The nanobody covers a mostly helical surface of cytoplasmic dynein light chain 1, lying along one helix and reaching the loop after it, the N-terminus and nearby strand residues. Every effect on binding described here is computed rather than measured, as are the structures.

Target: MAVIKAVDMSEKMQQEAIHAAVQAMEKFTIEKDIAAFIKREFDKKFSPTWHCIVGRNFGSFVTHESRHFIYFYLGTVAFLLFKSG

Starting nanobody: EVQLLESGGGEVQPGGSLRLSCAASGFTISDYIMSWYRQAPGKQREWVSHILSNGLIGYAESVKGRFTISRDNAKNTLYLQMSSLRAEDTAVYYCARGEIEGLRLRTVWGQGTLVTVKP

The predicted pose of the binder on its target:
Amino acid sequence: MAVIKAVDMSEKMQQEAIHAAVQAMEKFTIEKDIAAFIKREFDKKFSPTWHCIVGRNFGSFVTHESRHFIYFYLGTVAFLLFKSG
Amino acid sequence: EVQLLESGGGEVQPGGSLRLSCAASGFTISDYIMSWYRQAPGKQREWVSHILSNGLIGYAESVKGRFTISRDNAKNTLYLQMSSLRAEDTAVYYCARGEIEGLRLRTVWGQGTLVTVKP
């Protein structure tokens, strides 16, 4: 169900990321809306500026602040969440 | 035929402890997201804790260090051990099964069990 593929993030923050993603999928069914929800939650809880990408088949390469990056799956859906800027 | 039956609610003094149980039937709990939610009078239902199929556990900040979620796969039962209870923990507690289908989270709810923390 949940699989972390790459991470540079505290365990507490990883748990928050997965929780935010589950909550987003409870509320929304469109990738953009799911990503927006997660980004806004993280900006509130852990200060701006976070970026979130949600989808099923994408490549990515980003520059992120140390200790502020996670890439994980829930089912077949990938979530990229990181802080930069 | 999917059923979730919560039990273990009741009245307790501040600082006290209760253990909630959720007996599941019609499915295997270890295959799903299993969660506890609560709804206080006049408030929206809020997430309390979850355990994912891979065993990853999460807690709402308001209950961290006081509540412990667990499951017994042999009994197909989800638990919430509550300790150091406070007046603000008074709510109906719901067991929930979550299943991710594409971009949707499909949820099945139990009927709830009332926890009252008396002053």
């Amino acid at each position: 169900m949940a699989v972390i593929k790459a991470v540079d993030m505290s365990e507490k923050m990883q748990q928050e990321a997965i929780h935010a993603a589950v909550q987003a999928m409870e509320k929304f069914t469109i990738e953009k809306d799911i990503a927006a929800f997660i980004k806004r939650e993280f900006d509130k809880k852990f200060s701006p500026t976070w970026h979130c990408i949600v989808g099923r088949n994408f490549g990515s390469f980003v520059t992120h602040e140390s200790r502020h990056f996670i890439y994980f799956y829930l089912g077949t859906v990938a979530f990229l969440l990181f802080k930069s800027g | 035929e999917v059923q979730l039956l919560e039990s273990g609610g009741g009245e307790v003094q501040p600082g006290g402890s209760l253990r909630l149980s959720c007996a599941a039937s019609g499915f295997t709990i270890s295959d799903y997201i299993m969660s506890w939610y609560r709804q206080a009078p006049g408030k929206q239902r809020e997430w309390v804790s979850h355990i994912l199929s891979n065993g990853l556990i999460g807690y709402a900040e308001s209950v961290k260090g006081r509540f412990t979620i667990s499951r017994d796969n042999a009994k197909n039962t989800l638990y919430l051990q509550m300790s150091s209870l406070r007046a603000e923990d008074t709510a109906v507690y719901y067991c929930a099964r979550g299943e991710i289908e594409g971009l949707r989270l499909r949820t099945v709810w139990g009927q709830g069990t009332l926890v009252t923390v008396k002053p």

Numbering is sequential along each chain, without an antibody scheme. Initially, CDR2 sits near target Ala2, Ile18 and His19, while CDR3 covers target Met25, Glu26 and Thr29. Each variant is made from and compared with the working design, the best so far, which changes only when a variant ranks higher.

## Variant 1: position 57

Swapping isoleucine 57 to threonine in CDR2 is predicted to be neutral. Either side chain only grazes target Gln15, so there is probably little to gain or lose.

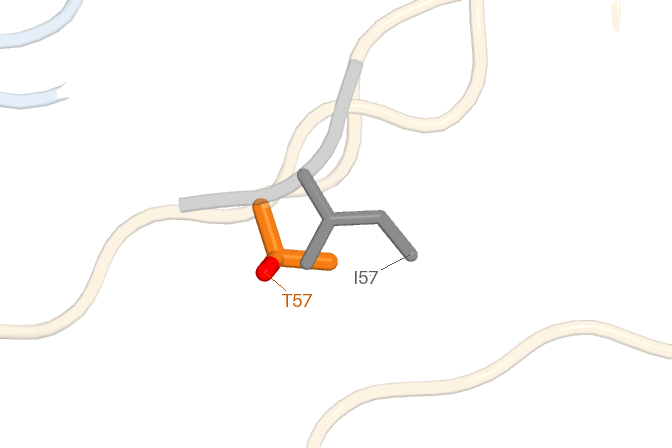
Isoleucine 57 to threonine, old side chain gray and new orange, with no target residue (blue in other close-ups) near enough to draw. In every panel, a dashed line is a polar contact in that particular model; the text follows the consensus of the predictions, so the two can differ.

## Variant 2: position 105

Changing leucine 105 to isoleucine in CDR3 ranks higher. Isoleucine keeps the backbone hydrogen bond to target Met25, still lies against Met25 and Glu26, and adds Val22. Branching closer to the backbone may fit this helix face better. Although binder Lys64 loses its salt bridge to target Glu16, this becomes the working design.

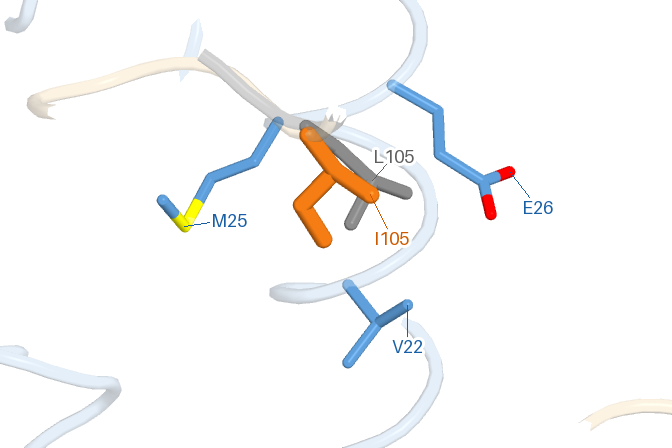
Leucine 105 to isoleucine, with target Val22, Met25 and Glu26.

## Variant 3: positions 32 and 103

Together, tyrosine 32 to leucine in CDR1 and leucine 103 to isoleucine in CDR3 leave the ranking about level. Residue 32 goes from no steady contact to brushing target Met1, and Ile103 meets the same target residues as leucine: Thr29, Glu31, Ile34 and Val77.

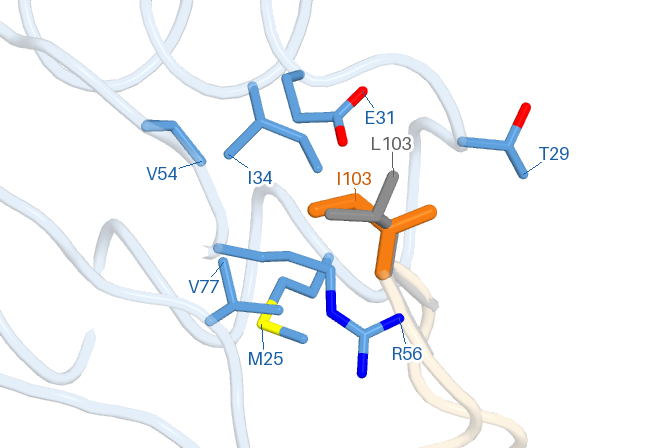
Leucine 103 to isoleucine, with target Thr29, Glu31, Ile34 and Val77.

## Variant 4: positions 54 and 104

Asparagine 54 to aspartate in CDR2, with arginine 104 to lysine in CDR3, is predicted to bind about as well. Aspartate gives up the hydrogen bond to the target's Ala2 backbone, suggesting that bond is dispensable here. Lysine rests against target Thr29, as arginine does.

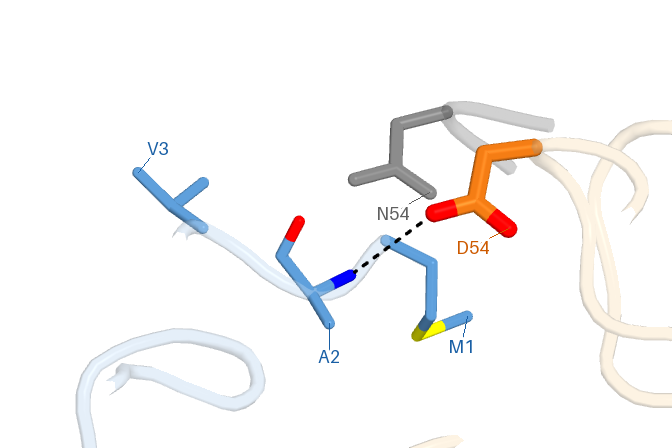
Asparagine 54 to aspartate, with target Met1, Ala2 and Val3.

## Variant 5: positions 53 and 105

Combining serine 53 to valine in CDR2 with isoleucine 105 to leucine ranks lower. Val53 contacts target Met1 more fully than serine, but Leu105 loses target Val22 and Met25, backbone bond included. Undoing the earlier gain is a plausible cause, though valine may contribute.

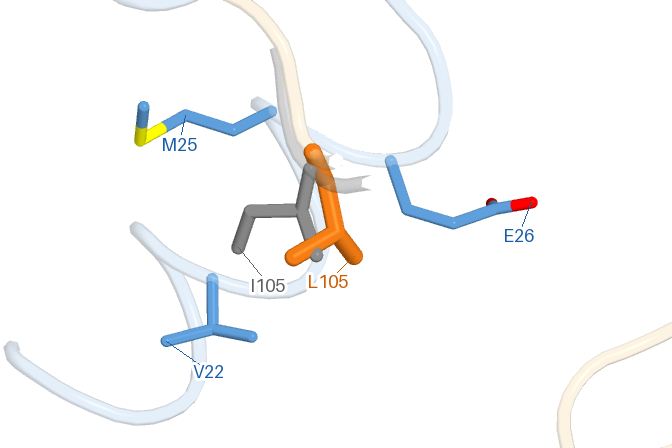
Isoleucine 105 to leucine, with target Val22, Met25 and Glu26.

## Variant 6: positions 33 and 104

With isoleucine 33 to valine in CDR1 and arginine 104 to tyrosine, the nanobody is predicted to bind far worse. Beforehand, Ile33 skims target Val22 and Arg104 leans on target Thr29. The variant cannot be placed reliably on the target, so contacts cannot explain the drop or single out either swap.

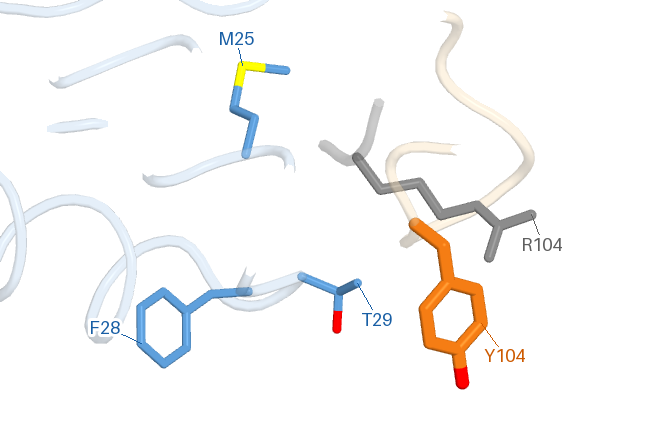
Arginine 104 to tyrosine, overlaid on the earlier design's pose, with target Met25, Phe28 and Thr29.

## Variant 7: position 54

Asparagine 54 to histidine is predicted to be deleterious. Histidine stays against target Ala2 but loses the hydrogen bond to its backbone. Since the aspartate variant loses that bond without penalty, the ring's bulk is the likelier problem.

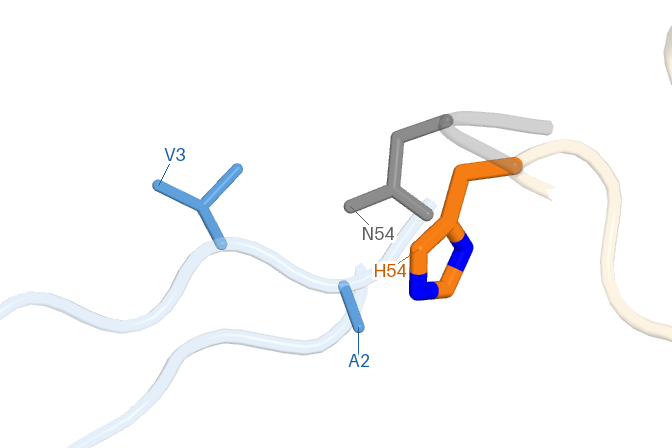
Asparagine 54 to histidine, with target Ala2 and Val3.

## Variant 8: position 104

Switching arginine 104 to isoleucine ranks lower. Contact with target Thr29 disappears, as does the backbone bond between binder Ile105 and target Met25. A shorter, branched side chain may both fall short of the target and unsettle CDR3.

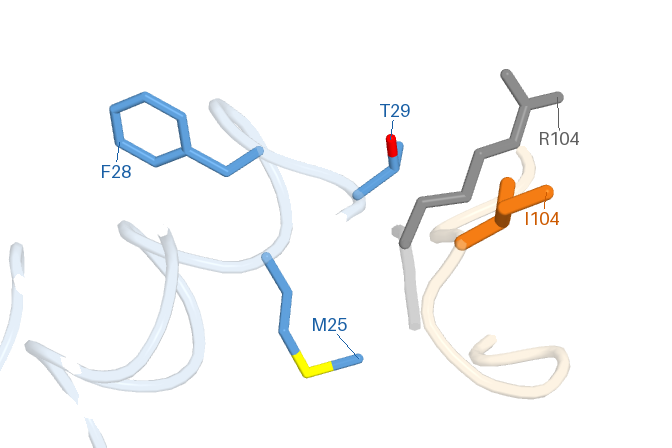
Arginine 104 to isoleucine, with target Met25, Phe28 and Thr29.

## Variant 9: positions 32 and 56

Tyrosine 32 to tryptophan, paired with leucine 56 to valine in CDR2, ranks far lower. In the working design, Tyr32 has no lasting contact and Leu56 only brushes target Ala2 and Ile18. No trustworthy arrangement emerges for the variant, leaving the loss unexplained.

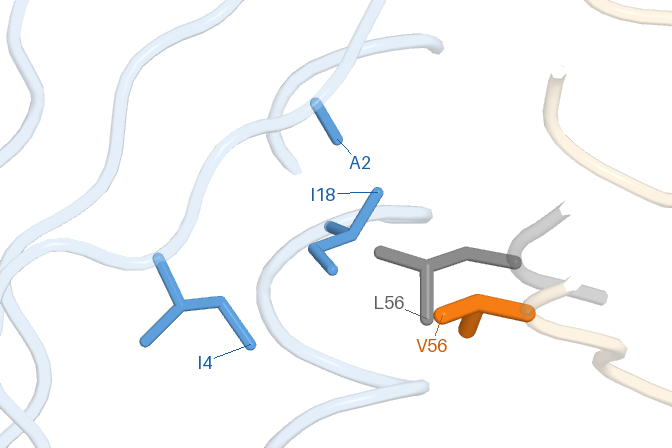
Leucine 56 to valine, with target Ala2, Ile4 and Ile18.

## Variant 10: positions 58 and 103

Glycine 58 to valine in CDR2, paired with leucine 103 to asparagine, is predicted to bind far better. Where glycine has no steady contact, valine settles against target Gln15 and Ile18. Asn103 stays on target Thr29 and trades contacts with Glu31, Ile34 and Val77 for hydrogen bonds to the Thr29 backbone and Arg56. New hydrogen bonds also join binder His50 to target His19 and the binder's Tyr59 backbone to target Gln15, while binder Tyr37 loses its bond to target Glu26.

Valine plausibly fills a gap while asparagine satisfies polar groups that leucine cannot, but their shares are not separable. Both enter the working design.

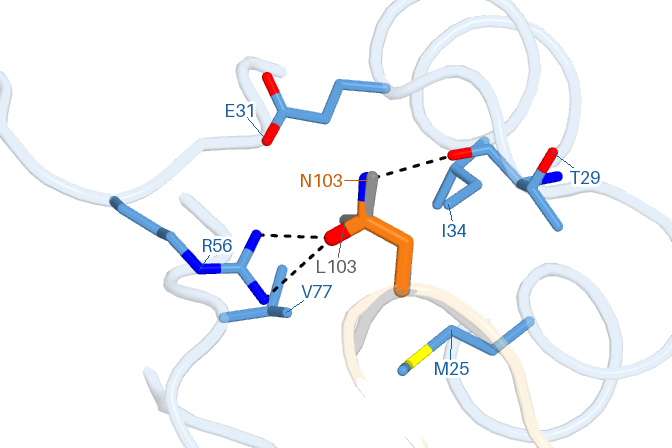
Leucine 103 to asparagine, with target Thr29, Glu31, Ile34, Arg56 and Val77.

## Variant 11: position 50

The CDR2 swap of histidine 50 to leucine is predicted to be deleterious. Histidine touches and hydrogen-bonds to target His19, whereas the nonpolar leucine meets Val22 instead. Binder Val58 and Tyr59 also lose contacts, suggesting that His50 helps seat this stretch.

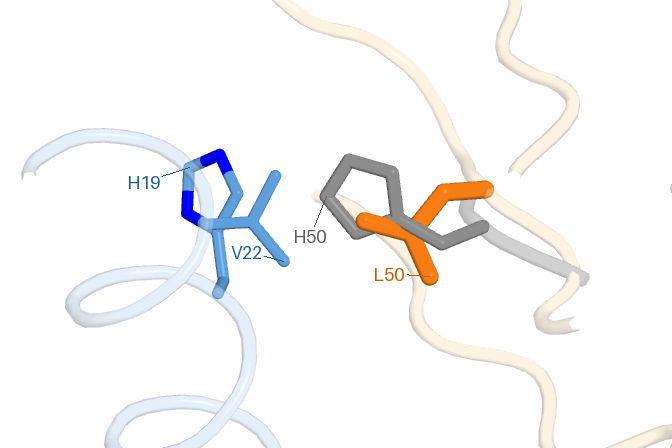
Histidine 50 to leucine, with target His19 and Val22.

## Variant 12: position 104

On its own, arginine 104 to lysine ranks about the same. Contact with target Thr29 gives way to a hydrogen bond to the target's Glu26 backbone. Either long, positive side chain seems acceptable, and arginine stays.

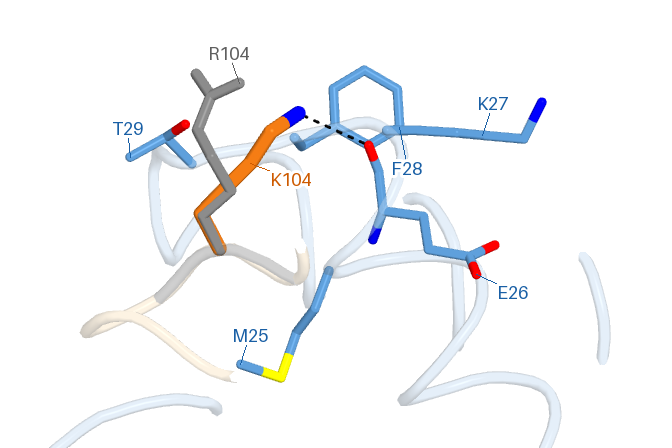
Arginine 104 to lysine, with target Met25 through Thr29.

## Variant 13: positions 56 and 107

Leucine 56 to tryptophan, alongside threonine 107 to valine in CDR3, is predicted to be strongly deleterious. Tryptophan turns a marginal contact into a broad one with target Ile4, Gln14, Gln15 and Ile18. Valine touches target Glu26 but cannot keep threonine's hydrogen bond to it, and binder His50 loses its bond to target His19. Either displacement of CDR2 by the large ring or the missing hydroxyl could be responsible.

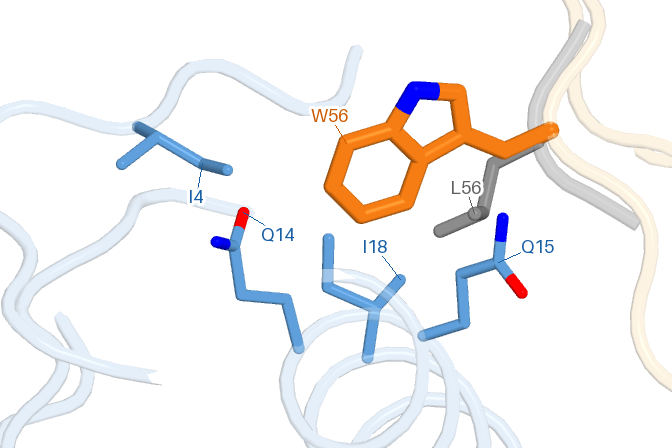
Leucine 56 to tryptophan, the old binder overlaid on the new pose, with target Ile4, Gln14, Gln15 and Ile18.

## Variant 14: position 59

Changing tyrosine 59 to phenylalanine in CDR2 is predicted to be neutral. The hydrogen bond to target Gln15 comes from this residue's backbone and survives, which probably explains why the hydroxyl is not missed.

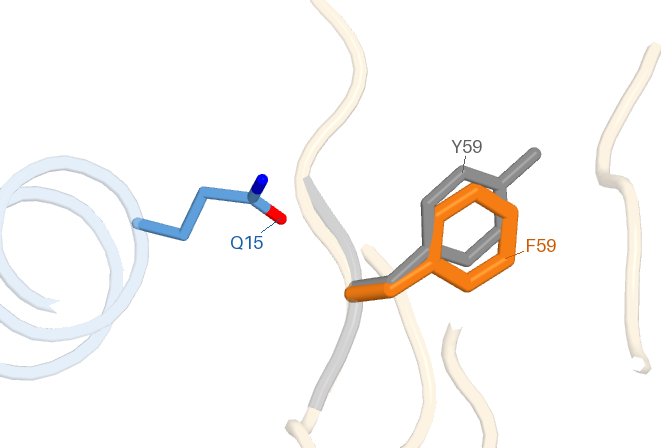
Tyrosine 59 to phenylalanine, with target Gln15.

## Variant 15: position 54

Asparagine 54 to tryptophan ranks far lower. Contact with target Met1 remains, but the bond to the Ala2 backbone goes, as does the one from binder Tyr59 to target Gln15. With the aspartate and histidine results, this suggests a penalty that grows with size.

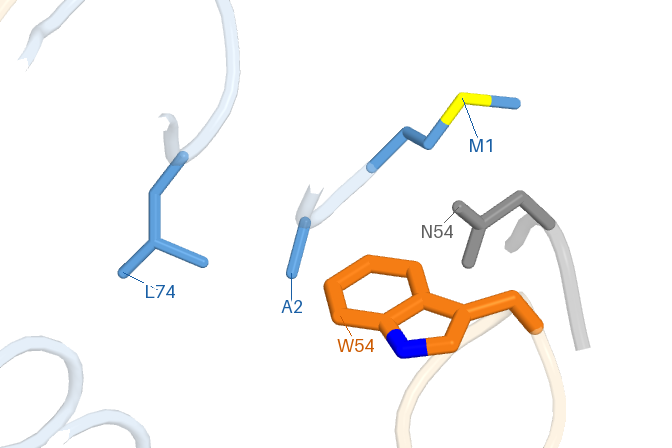
Asparagine 54 to tryptophan, with target Met1, Ala2 and Leu74.

## Variant 16: position 52

After swapping leucine 52 to isoleucine in CDR2, the design is predicted to bind much worse. Leucine sits against target Ala2, while isoleucine only grazes Ala2 and Ile18. Binder His50 loses its bond to target His19, and binder Val58 leaves target Ile18, so the relocated branch may shift the whole loop.

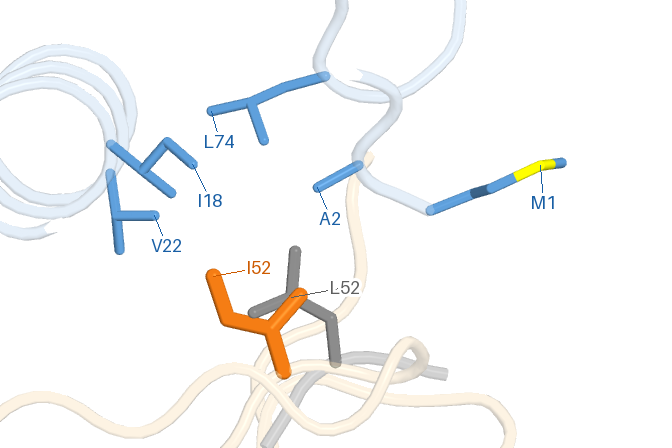
Leucine 52 to isoleucine, with target Met1, Ala2, Ile18 and Val22.

## Variant 17: position 103

Asparagine 103 to proline is predicted to bind worse. Proline still touches target Thr29 but hydrogen-bonds to neither its backbone nor target Arg56. That supports a role for the amide, although proline's rigidity could also matter.

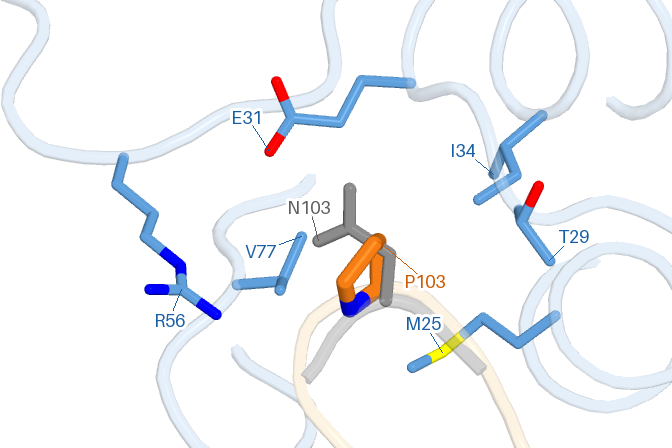
Asparagine 103 to proline, with target Thr29, Glu31 and Arg56.

## Variant 18: positions 103 and 105

Returning asparagine 103 to leucine and isoleucine 105 to leucine ranks lower. Leu103 regains target Glu31, Ile34 and Val77 but forfeits asparagine's hydrogen bonds, while Leu105 keeps isoleucine's contacts. This points toward position 103, though variant 2 shows that 105 can matter too.

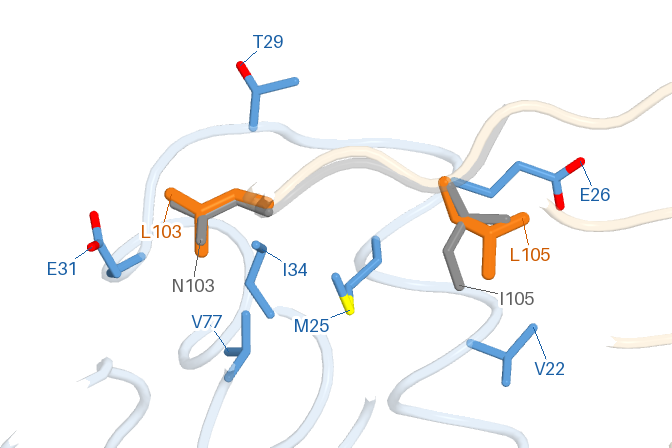
Asparagine 103 to leucine and isoleucine 105 to leucine, with target Val22, Met25, Glu26, Thr29, Glu31, Ile34 and Val77.

## The resulting design

The best design overall is variant 10, which ranks far higher than the start and has a confidently predicted interface. It carries glycine 58 to valine, leucine 103 to asparagine and leucine 105 to isoleucine.

Final nanobody: EVQLLESGGGEVQPGGSLRLSCAASGFTISDYIMSWYRQAPGKQREWVSHILSNGLIVYAESVKGRFTISRDNAKNTLYLQMSSLRAEDTAVYYCARGEIEGNRIRTVWGQGTLVTVKP

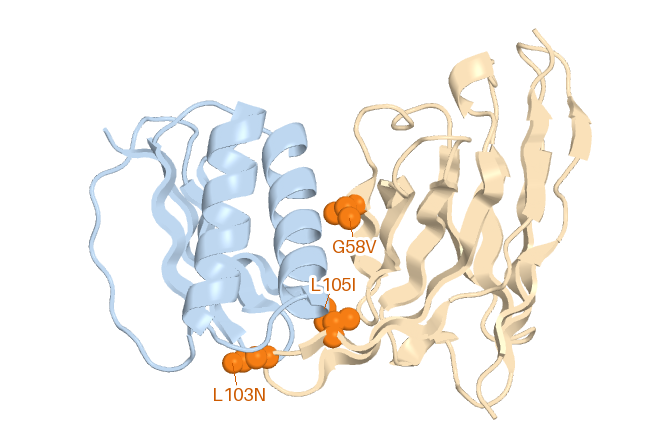
The final complex, target pale blue and binder pale orange, with side chains that differ from the start as orange spheres.

In CDR3, the predictions favor asparagine at 103 to hydrogen-bond with target Thr29 and Arg56, a long positive residue at 104, and isoleucine at 105 against target Val22, Met25 and Glu26. Binder Thr107 hydrogen-bonds to target Glu26, though its value is not tested alone.

In CDR2, they favor histidine at 50 opposite target His19, leucine at 52 against target Ala2, and a small polar residue at 54. Valine at 58, over target Gln15 and Ile18, belongs to the favored combination, while 57 and 59 tolerate the modest swaps tried.

They disfavor rings at 54, proline at 103, and the nonpolar replacements tried at 50 and 104. Even exchanging leucine and isoleucine needs care: isoleucine is predicted to be beneficial at 105 but strongly deleterious at 52.